Side-chain changes in a nanobody against the transcriptional regulator MntR

Our target is MntR: MTLKSSSEMYLETIYILSKSKPFVRSIDVAEYMNYSRPSVSRGIGILKKGNYITVDHNGHITLTDSGLLLAQKIYERHTVLSKVLMILGVDEETATEDACKIEHIISDKSFQALKKHVQDNKAL

Our starting nanobody is: QVQLQESGGGLVQPGGSLRLSCAASGFTLSYYNMSWVRQAPGEGREWVSYIFVFDGDEYYARSVKGRFTIARDNVKNTLYLLMDSLKSDDTAVYYCARIDYESDSGGADIHWGQGTQVTVSS

The two are predicted to dock like this:
């Protein structure tokens, strides 16, 4: 099952937070995204139903194998797209914001072609 | 063809250190996302560490953060896992993995090594 872009944003956020926090809870996600608690709760529920995360009885969120791999895929897209835009002359703030929009909708084929072109030309 | 060969495992006392190596052949390691995964007897797999090819960013499981370090040597085409302050809970078979997000299937293809045993026991 392919996640919708909004669900992918929650998953990527959980991944980012797990790098800096010993435990990730829904309140941490809500604070990071500046989203309402009910919206975050729905997003967490979708990810849990899709087997991308587990949530224990203390409310601690853990990525499953599927969740971790998908989060890492999205994270790579963000990093590559952001850097490419900056190489093309876009300021960092705009490049990061636009990368966040593009990373969830770009096809695997298009992304790989872009990544390969940049790697082969050593622009990154 | 893609080949991954782990080495450097063994028996070590609690508090000890080990360096695992994963020699890659059939591909250039620096072009791919790489990971270390471990599996203890009777347990599921645990993704221990991950290194992103593009920016070199690193991920560590909570259980090993601060004790383990992932590294790569692009000249030797080899991935490393430096393990310090080892505990009995670290006893497992450790696998090197290459993760391909480039598949048109919409999923990830994972290329596994053979595994190397690490045993932490007094």
């Amino acid at each position: 099952m392919t996640l919708k872009s909004s669900s992918e944003m929650y998953l990527e956020t959980i991944y980012i937070l797990s790098k800096s926090k010993p435990f990730v809870r829904s309140i941490d996600v809500a604070e990071y995204m500046n989203y309402s608690r009910p919206s975050v709760s729905r997003g967490i529920g979708i990810l849990k139903k899709g087997n991308y995360i587990t949530v224990d009885h203390n409310g601690h969120i853990t990525l499953t194998d599927s969740g971790l791999l998908l989060a890492q895929k999205i994270y790579e897209r963000h990093t590559v797209l952001s850097k490419v835009l900056m190489i093309l002359g876009v300021d960092e703030e705009t490049a990061t914001e636009d990368a966040c929009k593009i990373e969830h909708i770009i096809s695997d084929k298009s992304f790989q072609a872009l990544k390969k072109h940049v790697q082969d030309n050593k622009a990154l | 063809q893609v080949q991954l060969q782990e080495s450097g495992g063994g028996l070590v006392q609690p508090g000890g250190s080990l360096r695992l190596s994963c020699a890659a052949s059939g591909f250039t390691l620096s072009y791919y996302n790489m990971s270390w995964v471990r599996q203890a007897p009777g347990e599921g797999r645990e993704w221990v560490s991950y290194i992103f090819v593009f920016d070199g960013d690193e991920y560590y499981a909570r259980s090993v953060k601060g004790r383990f370090t992932i590294a790569r040597d692009n000249v030797k085409n080899t991935l490393y896992l430096l393990m310090d302050s080892l505990k009995s809970d670290d006893t497992a078979v450790y696998y090197c993995a290459r993760i391909d997000y480039e598949s048109d299937s919409g999923g990830a293809d994972i290329h596994w090594g053979q595994g190397t045993q690490v045993t932490v026991s007094s």

We number each chain sequentially, without an antibody numbering scheme. Every structure and every effect on binding here comes from computation, not from experiment.

The site is mostly helical. The binder's CDR2 loop lies across target Y15, L68, Q72 and Y75 and reaches V80 and K83. Binder W47, in the framework, and Y101, in CDR3, both rest against target L69. Among the polar contacts, binder N33 hydrogen-bonds to target E76, and binder D57 forms a salt bridge with target K19. We compare each variant with the best design so far, which we call the parent sequence.

Introducing Y31→R into CDR1 increases the binder's predicted affinity. The tyrosine only grazes target Q119 and D120. The arginine forms a salt bridge with D120 and a backbone hydrogen bond to Q119, while binder Y50 gains contacts with target L68 and Q72. A long, positive side chain seems to suit this acidic neighbor, and we carry R31 forward.

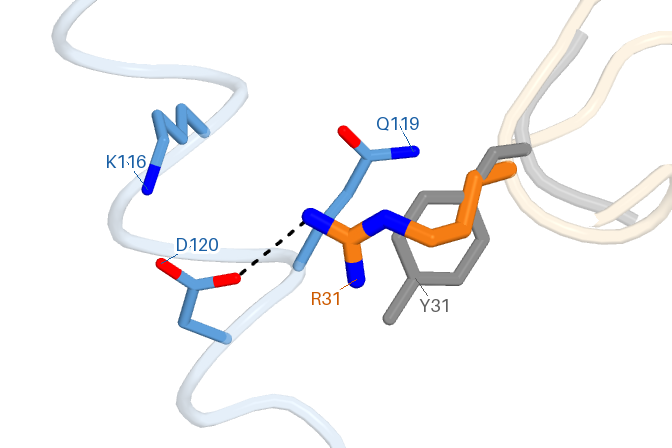
Y31→R beside target K116, Q119 and D120, with the old side chain in gray, the new one in orange and target residues in blue. Dashes in these pictures mark polar contacts in a single prediction; the text follows the consensus of the predictions, so the two can differ.

Let's talk about D104→N, in CDR3. It leaves predicted binding about the same. The aspartate sits near another negative charge, target D108, while the neutral asparagine makes no lasting contact. Binder W47 also loses a hydrogen bond to target D65. Any relief from repulsion may be small or offset, and we keep D104.

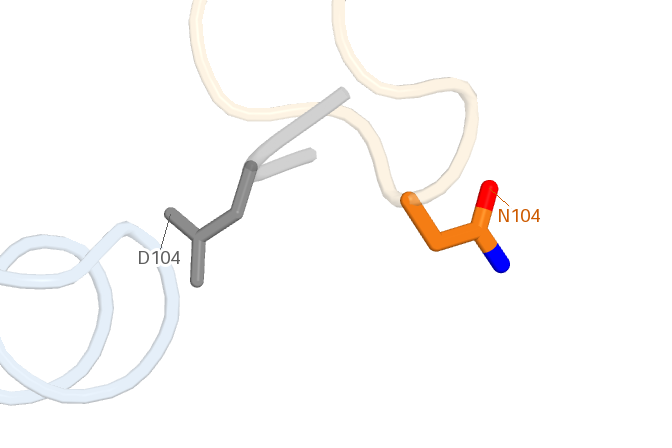
D104→N, with the old binder laid onto the new pose and no target residue close enough to draw.

The short version for F52→M, in CDR2: better predicted binding. The phenylalanine lies against target Y15, Q72 and Y75, whereas the methionine meets Y75, E76 and T79. Binder I99 now reaches target L69, although binder Y50 gives up its recently gained contacts and binder D57 loses a hydrogen bond to target Y75. A flexible nonpolar chain may follow this helix better than a rigid ring. M52 joins the parent sequence.

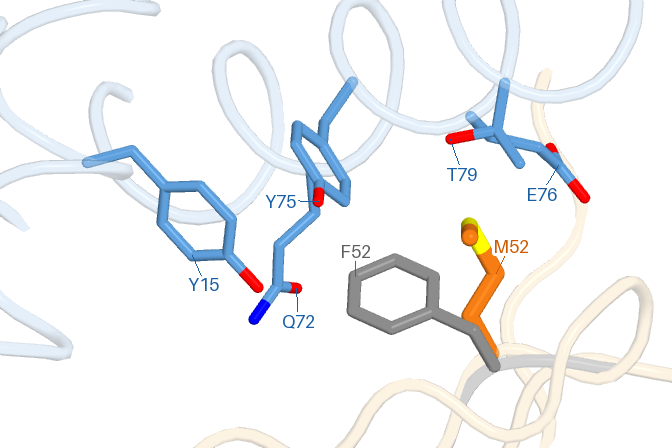
F52→M with target Y15, Q72, Y75, E76 and T79.

The computed affinity of the F54→V variant, set against the parent sequence, comes out far behind. This CDR2 ring covers target T79, V80, K83 and V118. Valine keeps only T79 of these and settles toward Y75 and E76, and a new salt bridge from binder D55 to target K83 does not make up the difference. Valine is hydrophobic too, so the missing property is probably reach. F54 stays.

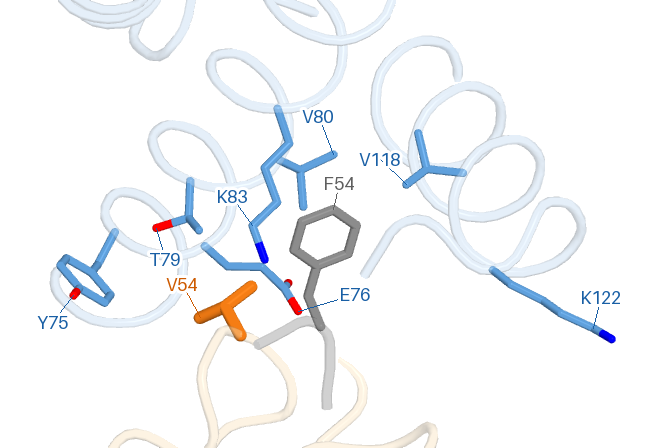
F54→V among target residues including T79, V80, K83 and V118.

The S105→V variant's predicted affinity is essentially maintained. Neither side chain at this CDR3 position holds a contact with MntR, so the added hydrophobic surface apparently has nothing to rest on. The parent sequence is unchanged.

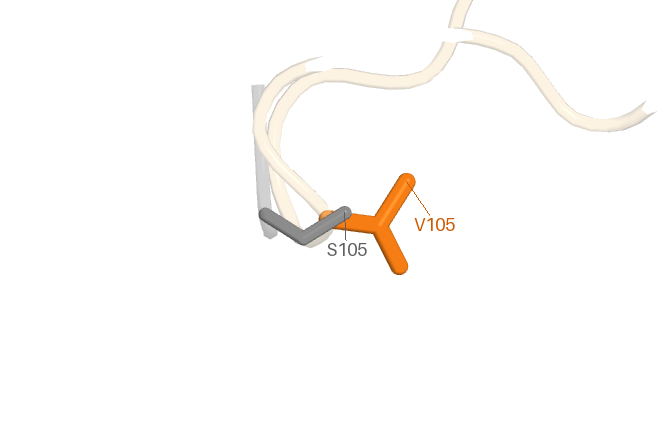
S105→V, with no target residue near enough to show.

The Y101→S substitution sharply reduces modelled affinity. In CDR3, the tyrosine hydrogen-bonds to the backbone of target L69 and leans on K73. Serine bonds to target Q112 instead, and binder I99 loses its contact with L69. Serine retains a hydroxyl, but presumably lacks the length and packing surface that the ring supplies. We keep the tyrosine.

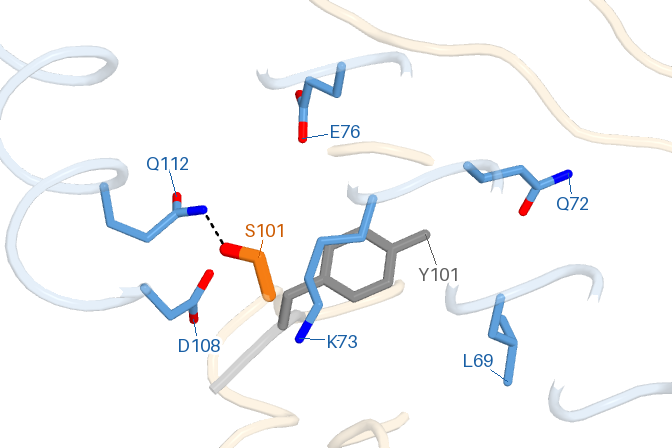
Y101→S with target residues including L69, K73 and Q112.

Introducing N33→H into CDR1 greatly decreases predicted affinity. Histidine still hydrogen-bonds to target E76 and even adds packing against it, so the local contacts do not explain the loss. Binder F54, however, shifts from target T79 and K83 toward K115 and Q119. The bulkier residue may disturb the fit of CDR2, and N33 stays.

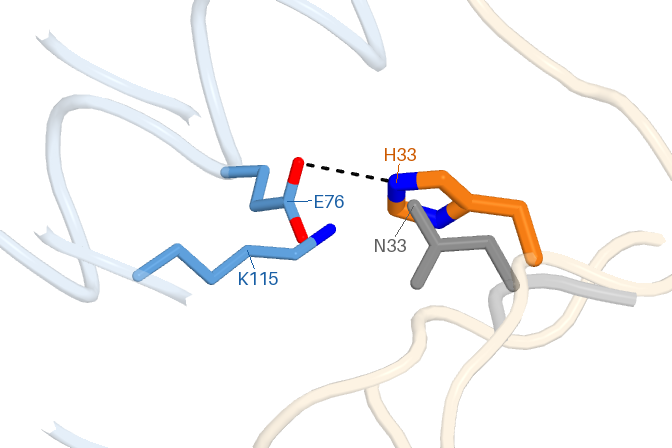
N33→H next to target E76 and K115.

Now take Y101→D, which is predicted to hurt binding badly. This variant has no reliable modelled pose, so we cannot say what replaces the tyrosine's contacts with target L69 and K73. An acid near a lysine might look attractive, but a short, charged side chain is probably a poor stand-in for the ring. We set it aside.

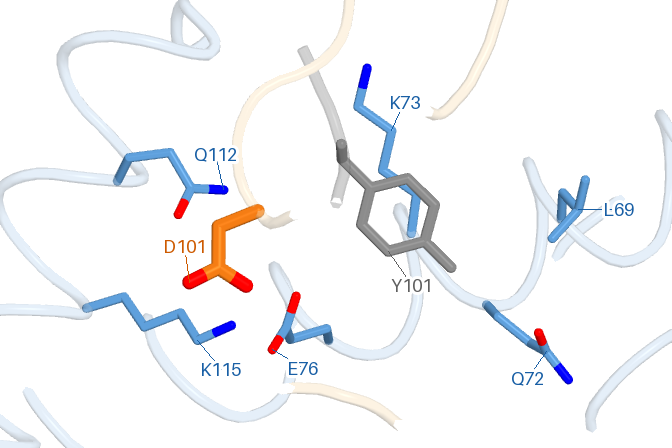
Y101→D laid onto the earlier design's pose, with target residues including L69, K73 and E76.

The short version for Y101→T: much worse predicted binding. Like serine, threonine hydrogen-bonds to target Q112 and gives up L69 and K73, and binder M52 also slips off target T79. Taken together, the serine, aspartate and threonine variants suggest that a small polar residue cannot do this job. Y101 remains.

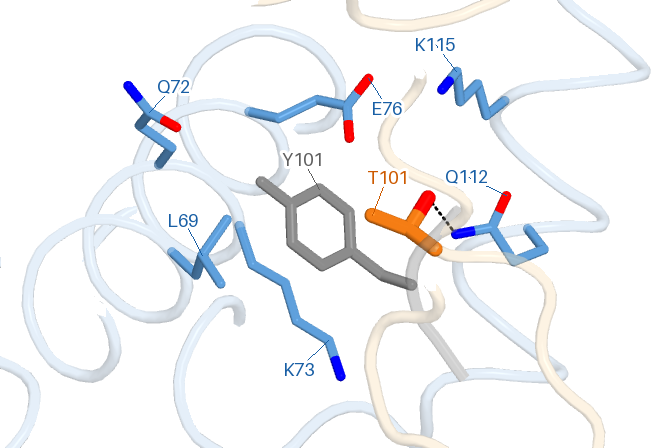
Y101→T near target residues including L69, K73 and Q112.

The expected affinity of the S103→K variant comes out about even with the parent sequence. The CDR3 serine only brushes target D108, and so does the lysine. Opposite charges are near each other, but no salt bridge appears, and we keep S103.

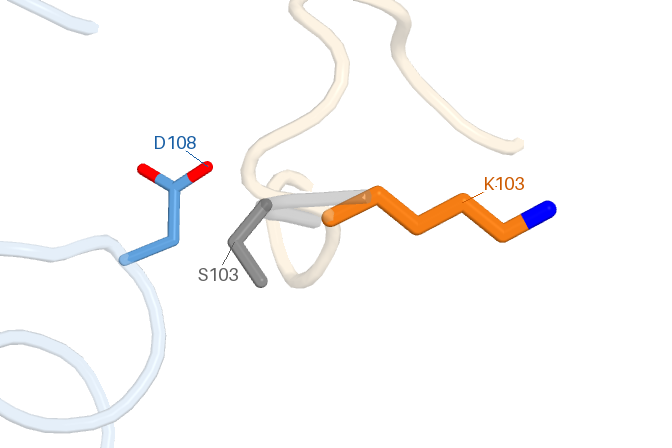
S103→K beside target D108.

The V53→Y variant's computed affinity falls steeply. The CDR2 valine makes only glancing contact with target E76, K115 and Q119, while tyrosine presses against K115 and Q119. Elsewhere, binder Y101 trades its hydrogen bond to the target L69 backbone for contacts with Q72, and binder D104 comes close to the like charge of target D108. The large ring may gain its contacts at the expense of CDR3, and we leave it out.

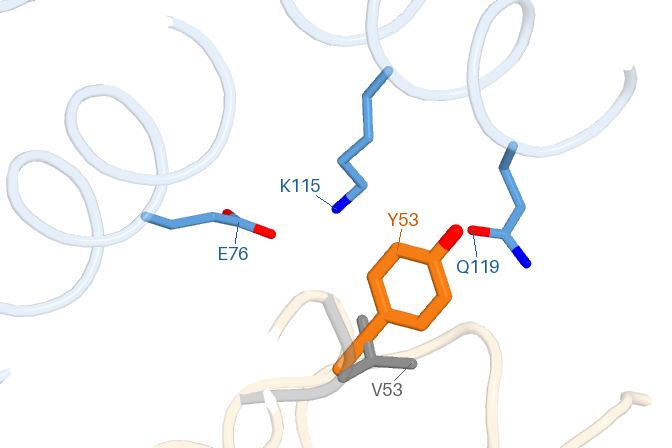
V53→Y with target E76, K115 and Q119.

The F54→P substitution strongly reduces predicted affinity. No dependable pose emerges, so the new contacts are unknown. Proline removes the aromatic ring that spans target T79, V80, K83 and V118, and it may also distort the loop. As with valine, a compact residue seems unable to cover this patch, and F54 stays.

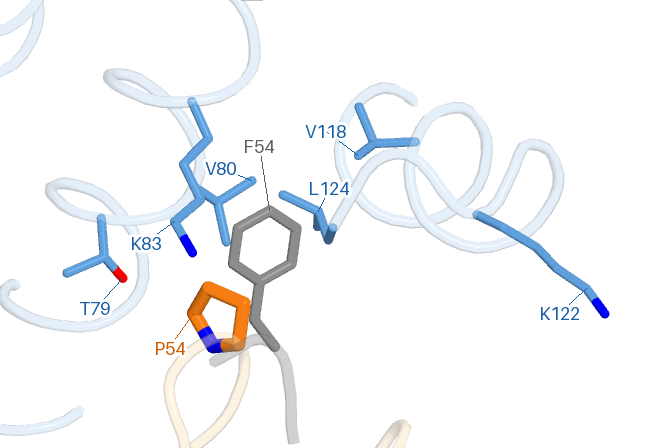
F54→P with target residues including T79, V80, K83 and V118.

Introducing Y50→D into CDR2 lowers modelled affinity by a wide margin. The tyrosine rests on target Q72, while the aspartate variant cannot be placed on MntR with confidence. Losing the ring and putting a charge into a packed interface could both be costly, and this variant does not separate the two. We retain Y50.

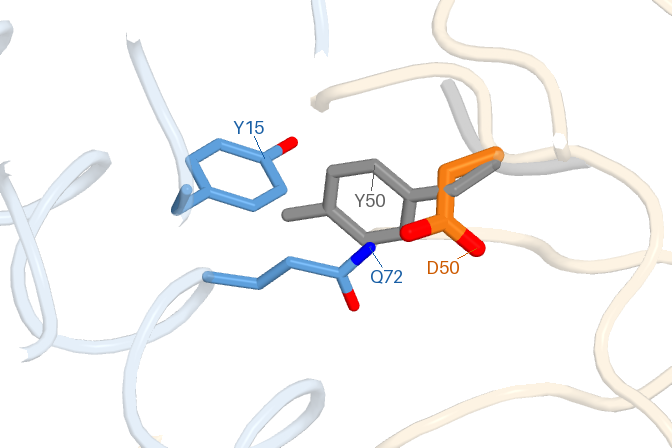
Y50→D laid onto the earlier design's pose, beside target Y15 and Q72.

Let's talk about V53→S. It is predicted to help binding. Where the CDR2 valine merely skims target E76, K115 and Q119, serine makes a hydrogen bond to K115, although binder D57 loses its packing against target Y75. Tyrosine also offers a hydroxyl here and fares far worse, so the preference seems to be for polarity on a small side chain. S53 enters the parent sequence.

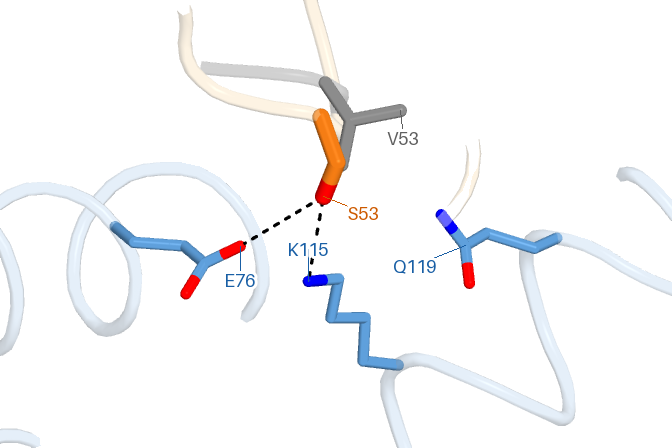
V53→S beside target E76, K115 and Q119.

For I110→M, in CDR3, the short version is that binding is predicted to be much weaker. Isoleucine has only a marginal contact with target L69, and methionine has no persistent contact at all. Binder D57 even regains its packing against target Y75. The contacts do not account for so large a loss, and we keep I110.

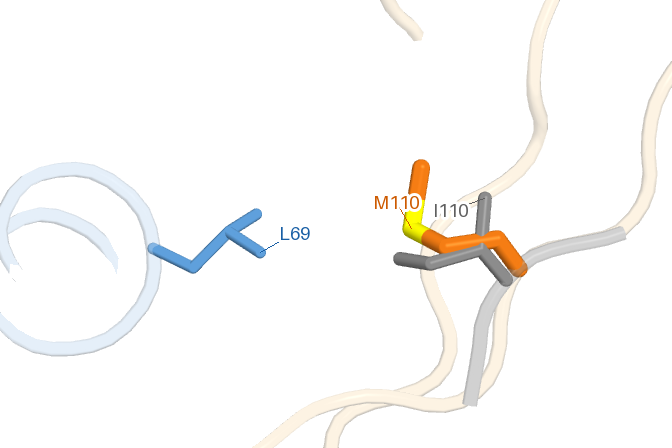
I110→M near target L69.

Set against the parent sequence, the predicted affinity of the Y59→I variant comes out far behind. This CDR2 tyrosine bridges target Y15 and L68. Isoleucine reaches only Y15, and binder W47 loses its hold on L68 as well. The broad ring probably completes a packed cluster that a shorter, branched chain leaves open. Y59 stays.

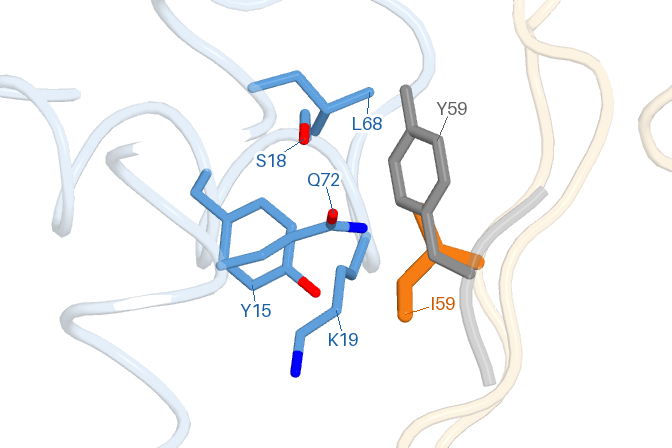
Y59→I with target Y15, S18, K19, L68 and Q72.

The best design overall carries Y31→R + F52→M + V53→S. Its interface is modelled with confidence, and it is predicted to bind far better than the start.

Here is its sequence: QVQLQESGGGLVQPGGSLRLSCAASGFTLSRYNMSWVRQAPGEGREWVSYIMSFDGDEYYARSVKGRFTIARDNVKNTLYLLMDSLKSDDTAVYYCARIDYESDSGGADIHWGQGTQVTVSS

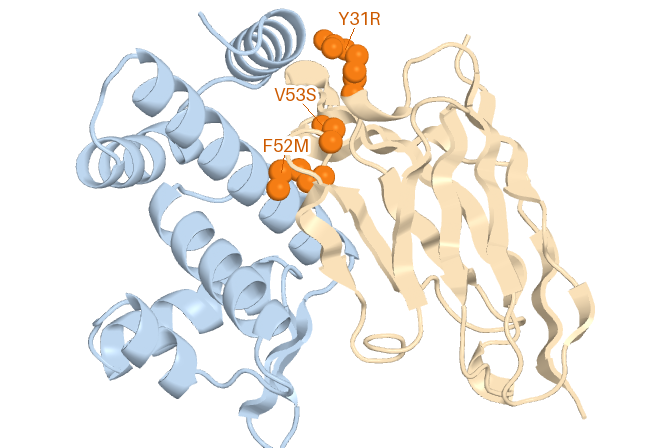
The whole final complex, with MntR in pale blue, the binder in pale orange and the side chains of R31, M52 and S53 as orange spheres.

So what does MntR want from a binder? The predictions favor keeping large aromatic side chains at the packed positions: binder F54 over target T79, V80, K83 and V118, binder Y59 across target Y15 and L68, binder Y50 on target Q72, and binder Y101 at target L69 and K73. At binder position 52 they prefer flexible methionine to phenylalanine, lying along target Y75, E76 and T79.

Around that packing, they favor polar partners of suitable size: binder R31 for target D120, a small S53 for target K115, and a compact N33 for target E76. Binder W47, D57, R62, K65 and I99 also make contacts, but no variant tests them.

The predictions argue against replacing the rings at binder positions 50, 54, 59 and 101 with smaller residues, adding bulk at 33 or 53, or exchanging I110 for methionine, however little it touches the target. The changes tried at 103, 104 and 105 make little difference. In these models, a new contact is seldom worth having if it displaces the aromatic residues at 54 and 101.